# Nanobody substitutions at a helical site on an ABM domain-containing protein

A tyrosine stands out on the helical face of the target, an ABM domain-containing protein from the Terrabacteria group. It offers a binder a ring to lean on and a hydroxyl for hydrogen bonding, with an acidic aspartate next door. All structures here are computed, and each change in binding is a model's estimate for that variant, not a measurement.

Target sequence: MITVVETWFLKAGLETQALKIMQEMDEIVGPGGHSDPGWIAHGRFLQSEEDPARVVMMYPWESRESHERITEAEEPLLRQFCVDYCAQPRVIEYFTELPVEVEHDH

Starting nanobody: EVQLVESGGGLVQPGGSLRLSCAASGFTFKSYHMSWVRQAPGKGLEWIGRISKAGATLYNPSLESLVTISRDNSKNTLYLQMNSLRAEDTATYYCARNTDYYEGSDRLYGLDVWGQGTTVTVSS

Numbering is sequential along each chain, not an antibody scheme. In the nanobody's CDR2 loop, Arg50 forms a salt bridge with target Asp84 and a hydrogen bond with that tyrosine, Tyr85. The rest of CDR2 reaches toward target Gln17 through Glu24, while CDR3 lies by target Gln80 and Asp84. Each design is built from and compared with the current lead, initially the starting nanobody.

## The CDR3 edge near target Gln80

The first design combines E103Y and G104T in CDR3 and is predicted to weaken binding. Binder Glu103 only grazes target Arg79 and Gln80, as binder Gly104 does Gln80 and Val83. The variant cannot be placed reliably, so its contacts offer no explanation, though replacing glycine may restrict the loop.

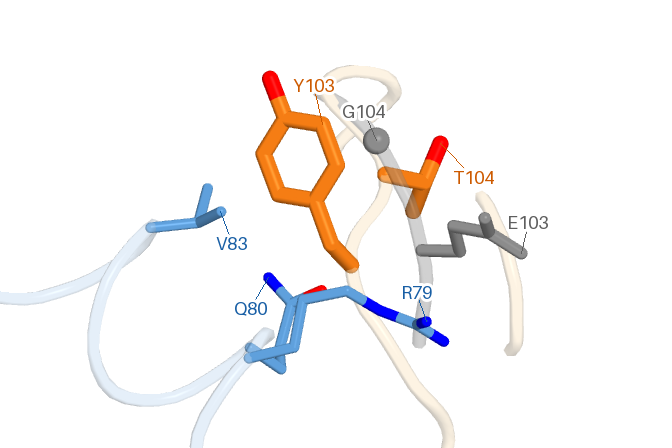
E103Y and G104T overlaid on the earlier pose near target Arg79, Gln80 and Val83, with old side chains gray, new ones orange and target residues blue. In every panel, a dashed line is a polar contact in that particular model; the text goes by what most predictions agree on, which may be fewer bonds.

With K53N and T57L in CDR2 and G104H in CDR3, computed binding goes down. Binder Lys53 and Gly104 are at the fringe of the interface, but Thr57 hydrogen-bonds to target Gln17 through backbone and side chain. Leucine lacks the hydroxyl for the latter bond. That is one possible cost among three substitutions, and the new pose is uncertain. The starting nanobody remains the current lead.

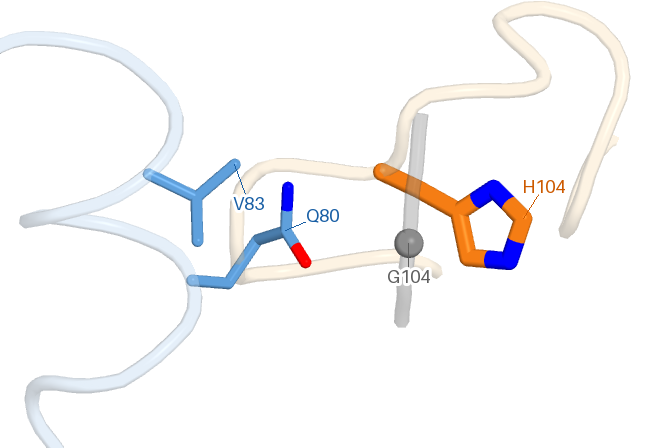
G104H overlaid on the earlier pose beside target Gln80 and Val83.

## The surface around target Tyr85 and Asp84

Pairing A56V in CDR2 with S105D in CDR3 is predicted to strengthen binding. Like the alanine before it, binder Val56 rests against target Lys20, Ile21 and Tyr85, and its extra methyl groups plausibly fill this largely nonpolar patch better. Binder Asp105 brushes target Val83, where serine had no lasting contact. This design alone cannot divide the credit, and both substitutions enter the current lead.

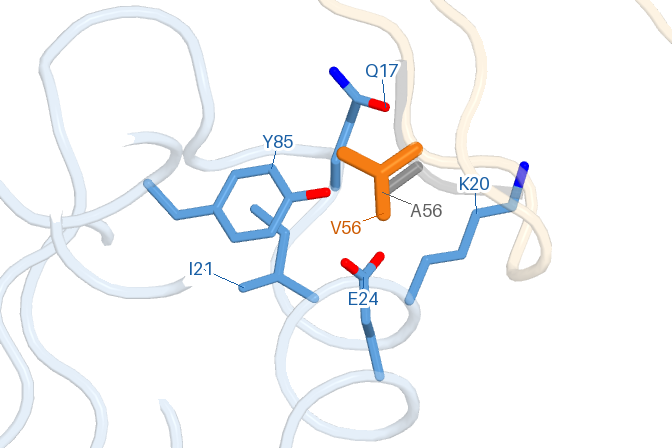
A56V among target Gln17, Lys20, Ile21, Glu24 and Tyr85.

R107Y, alone in CDR3, ranks higher and is carried forward. Binder Arg107 forms a salt bridge with target Asp84, which the tyrosine replaces with a hydrogen bond. Since binder Arg50 already pairs with that aspartate, a neutral donor may suit it better than another positive charge.

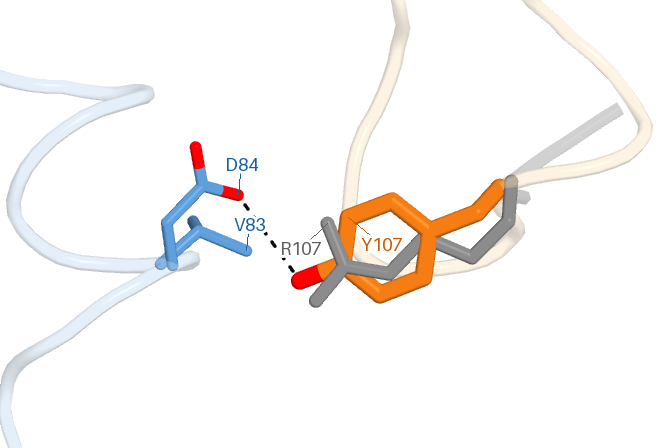
R107Y beside target Val83 and Asp84.

When CDR3 takes N98E, predicted affinity falls sharply. Neither side chain has a stable target contact, yet the interface suffers elsewhere. Binder Arg50 stops packing against target Tyr85, and hydrogen bonds from binder Gly104 to target Gln80 and binder Tyr107 to target Asp84 disappear. Asn98 may therefore help hold its loop in shape, and it stays.

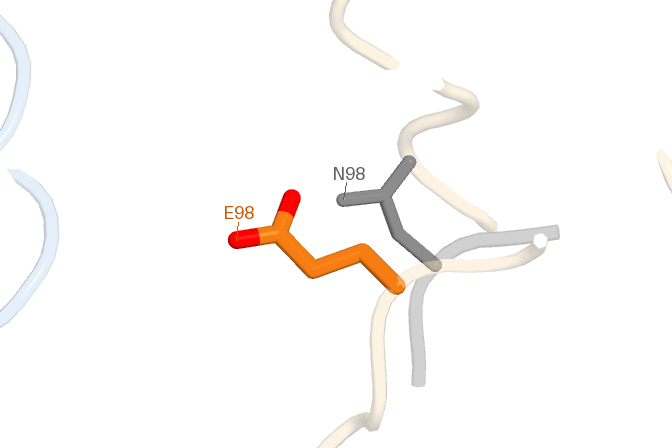
N98E, with no target residue close enough to be drawn.

The CDR2 substitution V56K is predicted to impair binding severely. It puts a long, charged side chain where valine meets target Ile21, Tyr85 and Lys20. No dependable pose emerges, but crowding and repulsion from the target lysine are reasonable suspects.

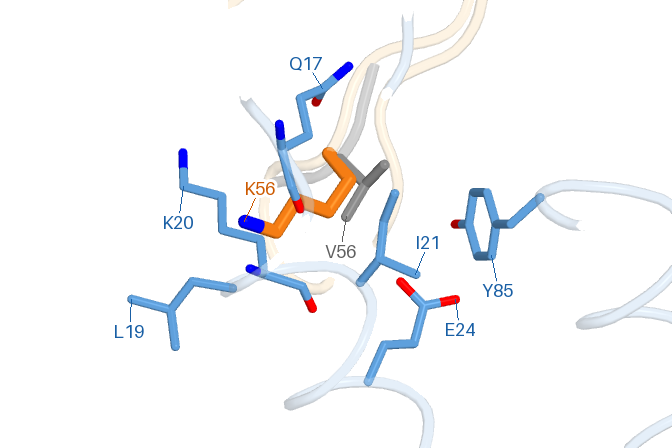
V56K overlaid on the earlier pose among target Gln17, Lys20, Ile21, Glu24 and Tyr85.

A design with Y107V in CDR3 ranks lower. Valine is short and has no donor to replace tyrosine's hydrogen bond to target Asp84, and it makes no lasting contact of its own. The backbone bond from binder Gly104 to target Gln80 also goes. Reach and a polar tip both appear useful here.

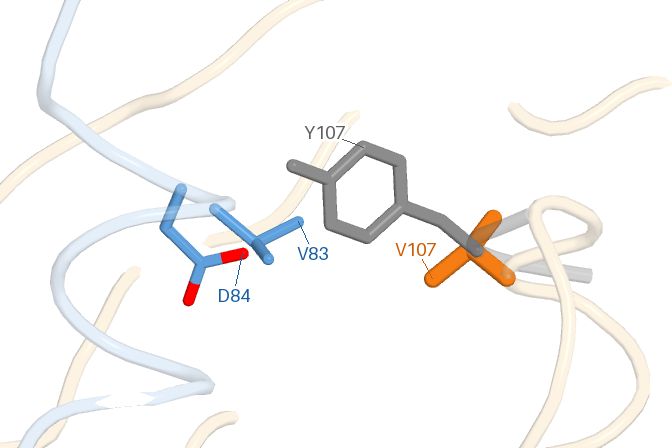
Y107V near target Val83 and Asp84.

V56A restores the original CDR2 alanine, and computed binding drops steeply. The smaller residue still meets target Lys20 and Tyr85 but loses Ile21, and binder Arg50 no longer lies against target Tyr85. Because binder Asp105 is still present, this design isolates the valine and supports its part in the earlier gain. The current lead is unchanged.

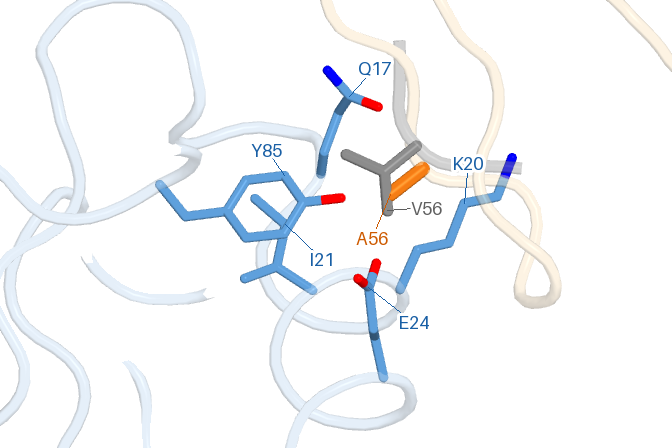
V56A among target Gln17, Lys20, Ile21, Glu24 and Tyr85.

Together, G55A and L58M in CDR2 and Y102W in CDR3 are predicted to weaken binding greatly. In the current lead, binder Gly55 skims target Gln17 and Lys20, and binder Leu58 nestles against target Leu14, Asp84 and Tyr85. Binder Tyr102 leans on target Gln80 and hydrogen-bonds to Asp84. Each substitution alters shape at the interface, but without a trustworthy pose none can be singled out.

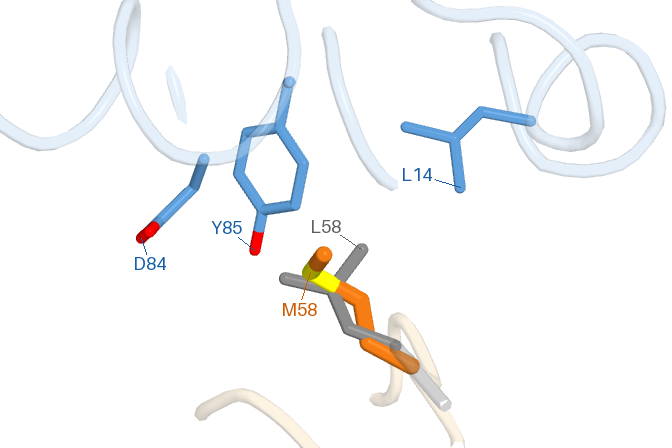
L58M beside target Leu14, Asp84 and Tyr85.

The CDR2 pair R50K and V56I ranks far lower. Lysine keeps the charge but lacks the broad guanidinium group with which arginine engages target Asp84 and Tyr85 at once. Isoleucine adds a carbon where valine already meets target Ile21. The variant's placement is unresolved, so either change could be responsible, conservative as both look.

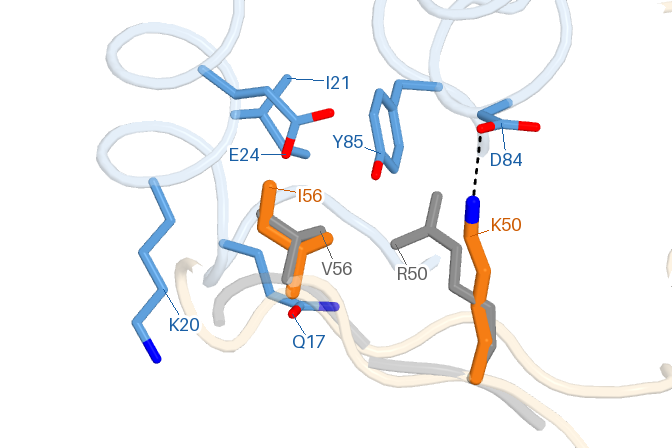
V56I and R50K with target Lys20, Ile21, Glu24, Asp84 and Tyr85.

## The stretch from target Gln17 to Glu27

Combining V56A in CDR2 with E103D in CDR3 lowers predicted affinity. Alanine again loses target Ile21, and binder Arg50 again loses its packing against target Tyr85. Binder residue 103 only brushes target Gln80 in either form, so the contacts do not explain why the decline is milder than with V56A alone.

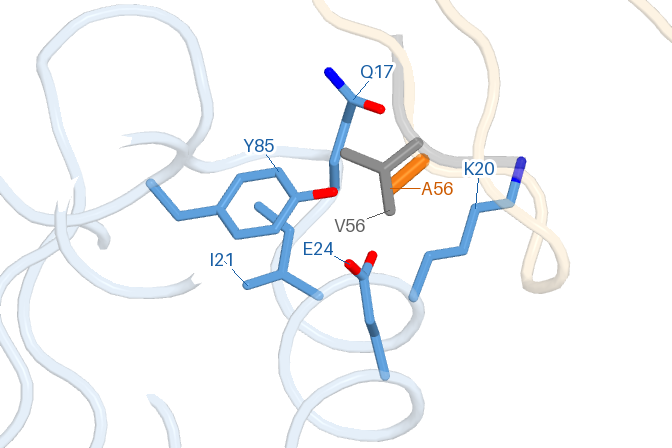
V56A facing target Lys20, Ile21 and Tyr85.

A design carrying A54R and V56L in CDR2 and D105L in CDR3 is predicted to impair binding. Binder Arg54 gains a salt bridge to target Glu27, where alanine only skimmed Lys20 and Glu24. Binder Leu56 extends valine's contacts to target Gln17 and Glu24, binder Leu105 settles onto target Val83, and the backbone of binder Gly55 bonds to target Lys20. Packing between binder Arg50 and target Tyr85 is lost. The larger side chains may shift the fit, and added contacts evidently need not mean a better design. None of these substitutions is kept.

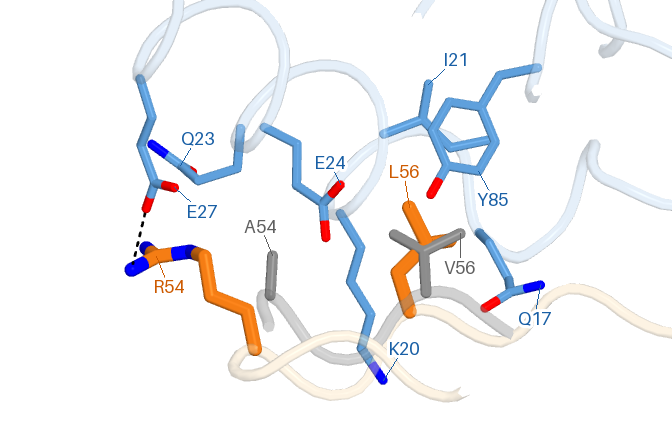
V56L and A54R with target Gln17, Lys20, Ile21, Glu24, Glu27 and Tyr85.

With S52N and A54I in CDR2 and G104S in CDR3, computed binding goes down a long way. In the current lead, binder Ser52 hydrogen-bonds to target Glu24, which binder Ala54 lightly touches, and the backbone of binder Gly104 bonds to target Gln80. Enlarging these small residues could disturb those bonds, although the pose is too uncertain to show it.

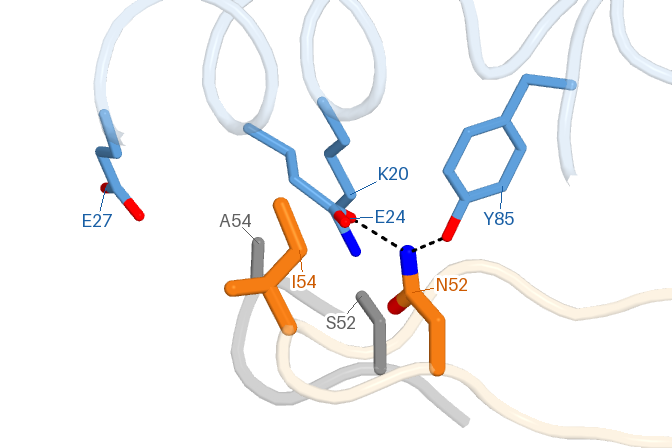
A54I and S52N near target Lys20, Glu24, Glu27 and Tyr85.

A54V in CDR2, joined by D100P and Y109L in CDR3, is predicted to improve binding. Binder Val54 turns alanine's glancing contact with target Glu24 into real packing, perhaps against the glutamate's nonpolar stem. Binder positions 100 and 109 have no persistent target contact before or after, so any effect from them is probably on loop shape. Binder Arg50 loses its packing against target Tyr85 here too, which suggests that this contact is dispensable. All three substitutions pass into the current lead, their separate contributions unknown.

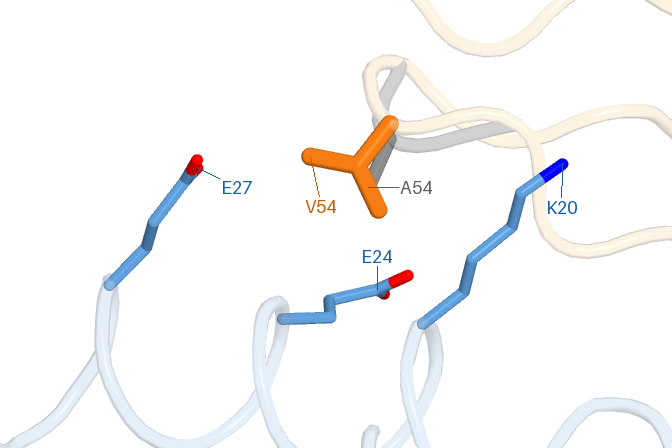
A54V beside target Lys20, Glu24 and Glu27.

After the neighboring CDR2 substitutions V56T and T57H, predicted affinity falls steeply. Binder Thr56 keeps target Ile21 and Tyr85, trades Lys20 for Gln17 and hydrogen-bonds to Glu24. Binder His57 retains the backbone bond to target Gln17 but loses the side-chain one. Either that loss or a hydroxyl on the nonpolar patch may outweigh the new bond.

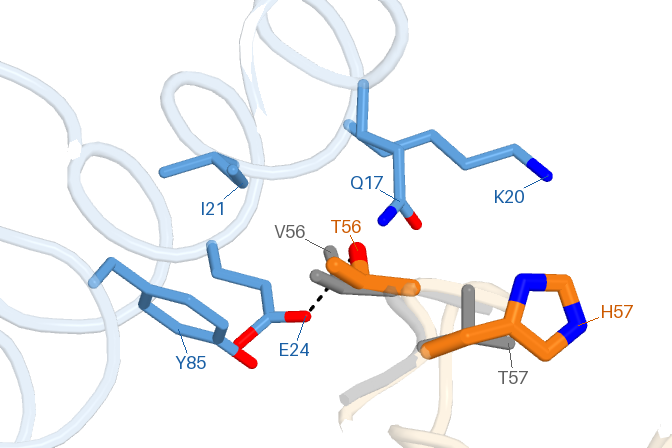
V56T and T57H among target Gln17, Lys20, Ile21, Glu24 and Tyr85.

On its own, V56Y in CDR2 ranks far below the current lead. The model finds no convincing placement. An aromatic ring is probably too large for the space that valine occupies between target Lys20, Ile21 and Tyr85.

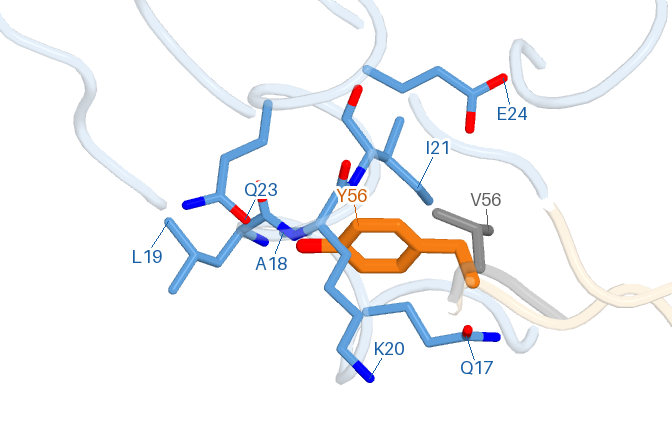
V56Y overlaid on the earlier pose near target Gln17, Lys20, Ile21 and Glu24.

## Polar contacts at target Gln17, Gln80 and Asp84

Introducing T57A in CDR2 with E103A and G104A in CDR3 is predicted to weaken binding markedly. Binder Ala57 holds target Gln17 through its backbone only. Binder Ala104 preserves the backbone bond to target Gln80, and Ala103 gains one where glutamate made only light contact. The missing threonine hydroxyl is the clearest loss, though the CDR3 changes may also cost something. The current lead stands.

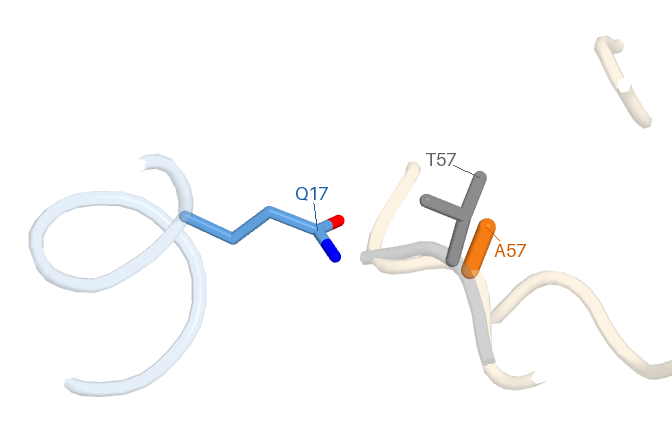
T57A beside target Gln17.

R50Q in CDR2 with Y102R in CDR3 sends computed binding sharply down. Binder Gln50 hardly reaches target Asp84, giving up arginine's salt bridge and its hydrogen bond to target Tyr85. Binder Arg102 forms its own salt bridge with target Asp84 and presses against Gln80, which the tyrosine only grazes in the current lead. Binder Gly104 loses its bond to target Gln80. Supplying the charge from another loop apparently does not replace the original arrangement.

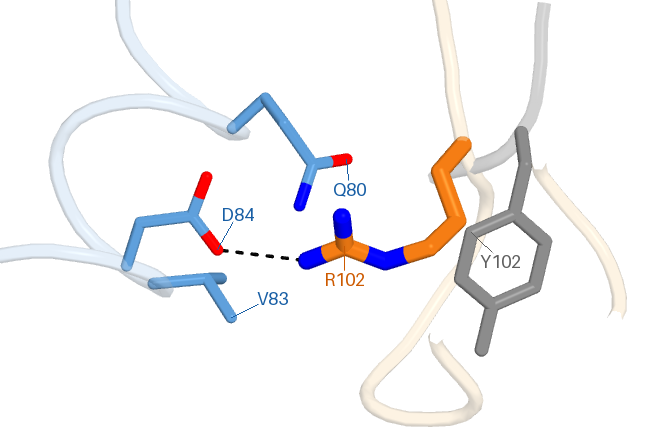
Y102R near target Gln80, Val83 and Asp84.

## The whole interface

The best design carries A54V, A56V, D100P, S105D, R107Y and Y109L. Its predicted binding is far stronger than that of the starting nanobody, and its interface is modelled with confidence.

Final sequence: EVQLVESGGGLVQPGGSLRLSCAASGFTFKSYHMSWVRQAPGKGLEWIGRISKVGVTLYNPSLESLVTISRDNSKNTLYLQMNSLRAEDTATYYCARNTPYYEGDDYLLGLDVWGQGTTVTVSS

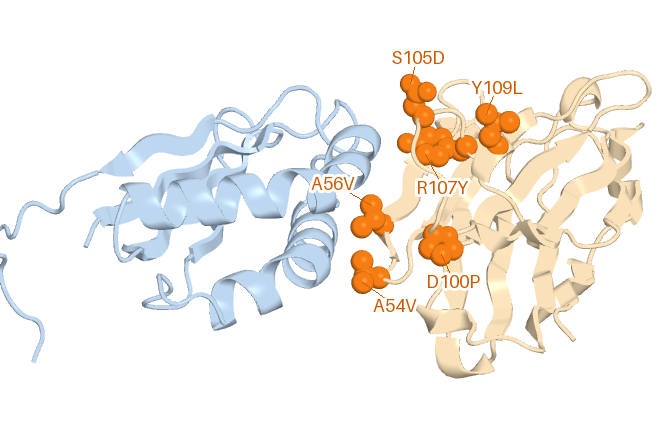
The final complex, with the target pale blue, the binder pale orange and side chains that differ from the start as orange spheres.

The predictions favor a binder whose CDR2 combines compact nonpolar side chains with well-placed polar ones. The clearest preference is valine at binder position 56, against target Lys20, Ile21 and Tyr85. Alanine appears too small there and lysine and tyrosine too large, while isoleucine, leucine and threonine occur only in combinations that rank lower. On either side, binder Val54 meets target Glu24 and binder Leu58 covers target Leu14 and Tyr85.

The favored polar contacts join binder Arg50 to target Asp84 and Tyr85, binder Ser52 to target Glu24, and binder Thr57 to target Gln17, though none of these binder residues is changed alone. In CDR3, the predictions prefer Tyr107 as a neutral donor to target Asp84, and retain Gly104 with its backbone bond to target Gln80. They argue against glutamate at binder position 98, against moving the arginine from binder position 50 to 102, and against adding bulk simply to gain contacts.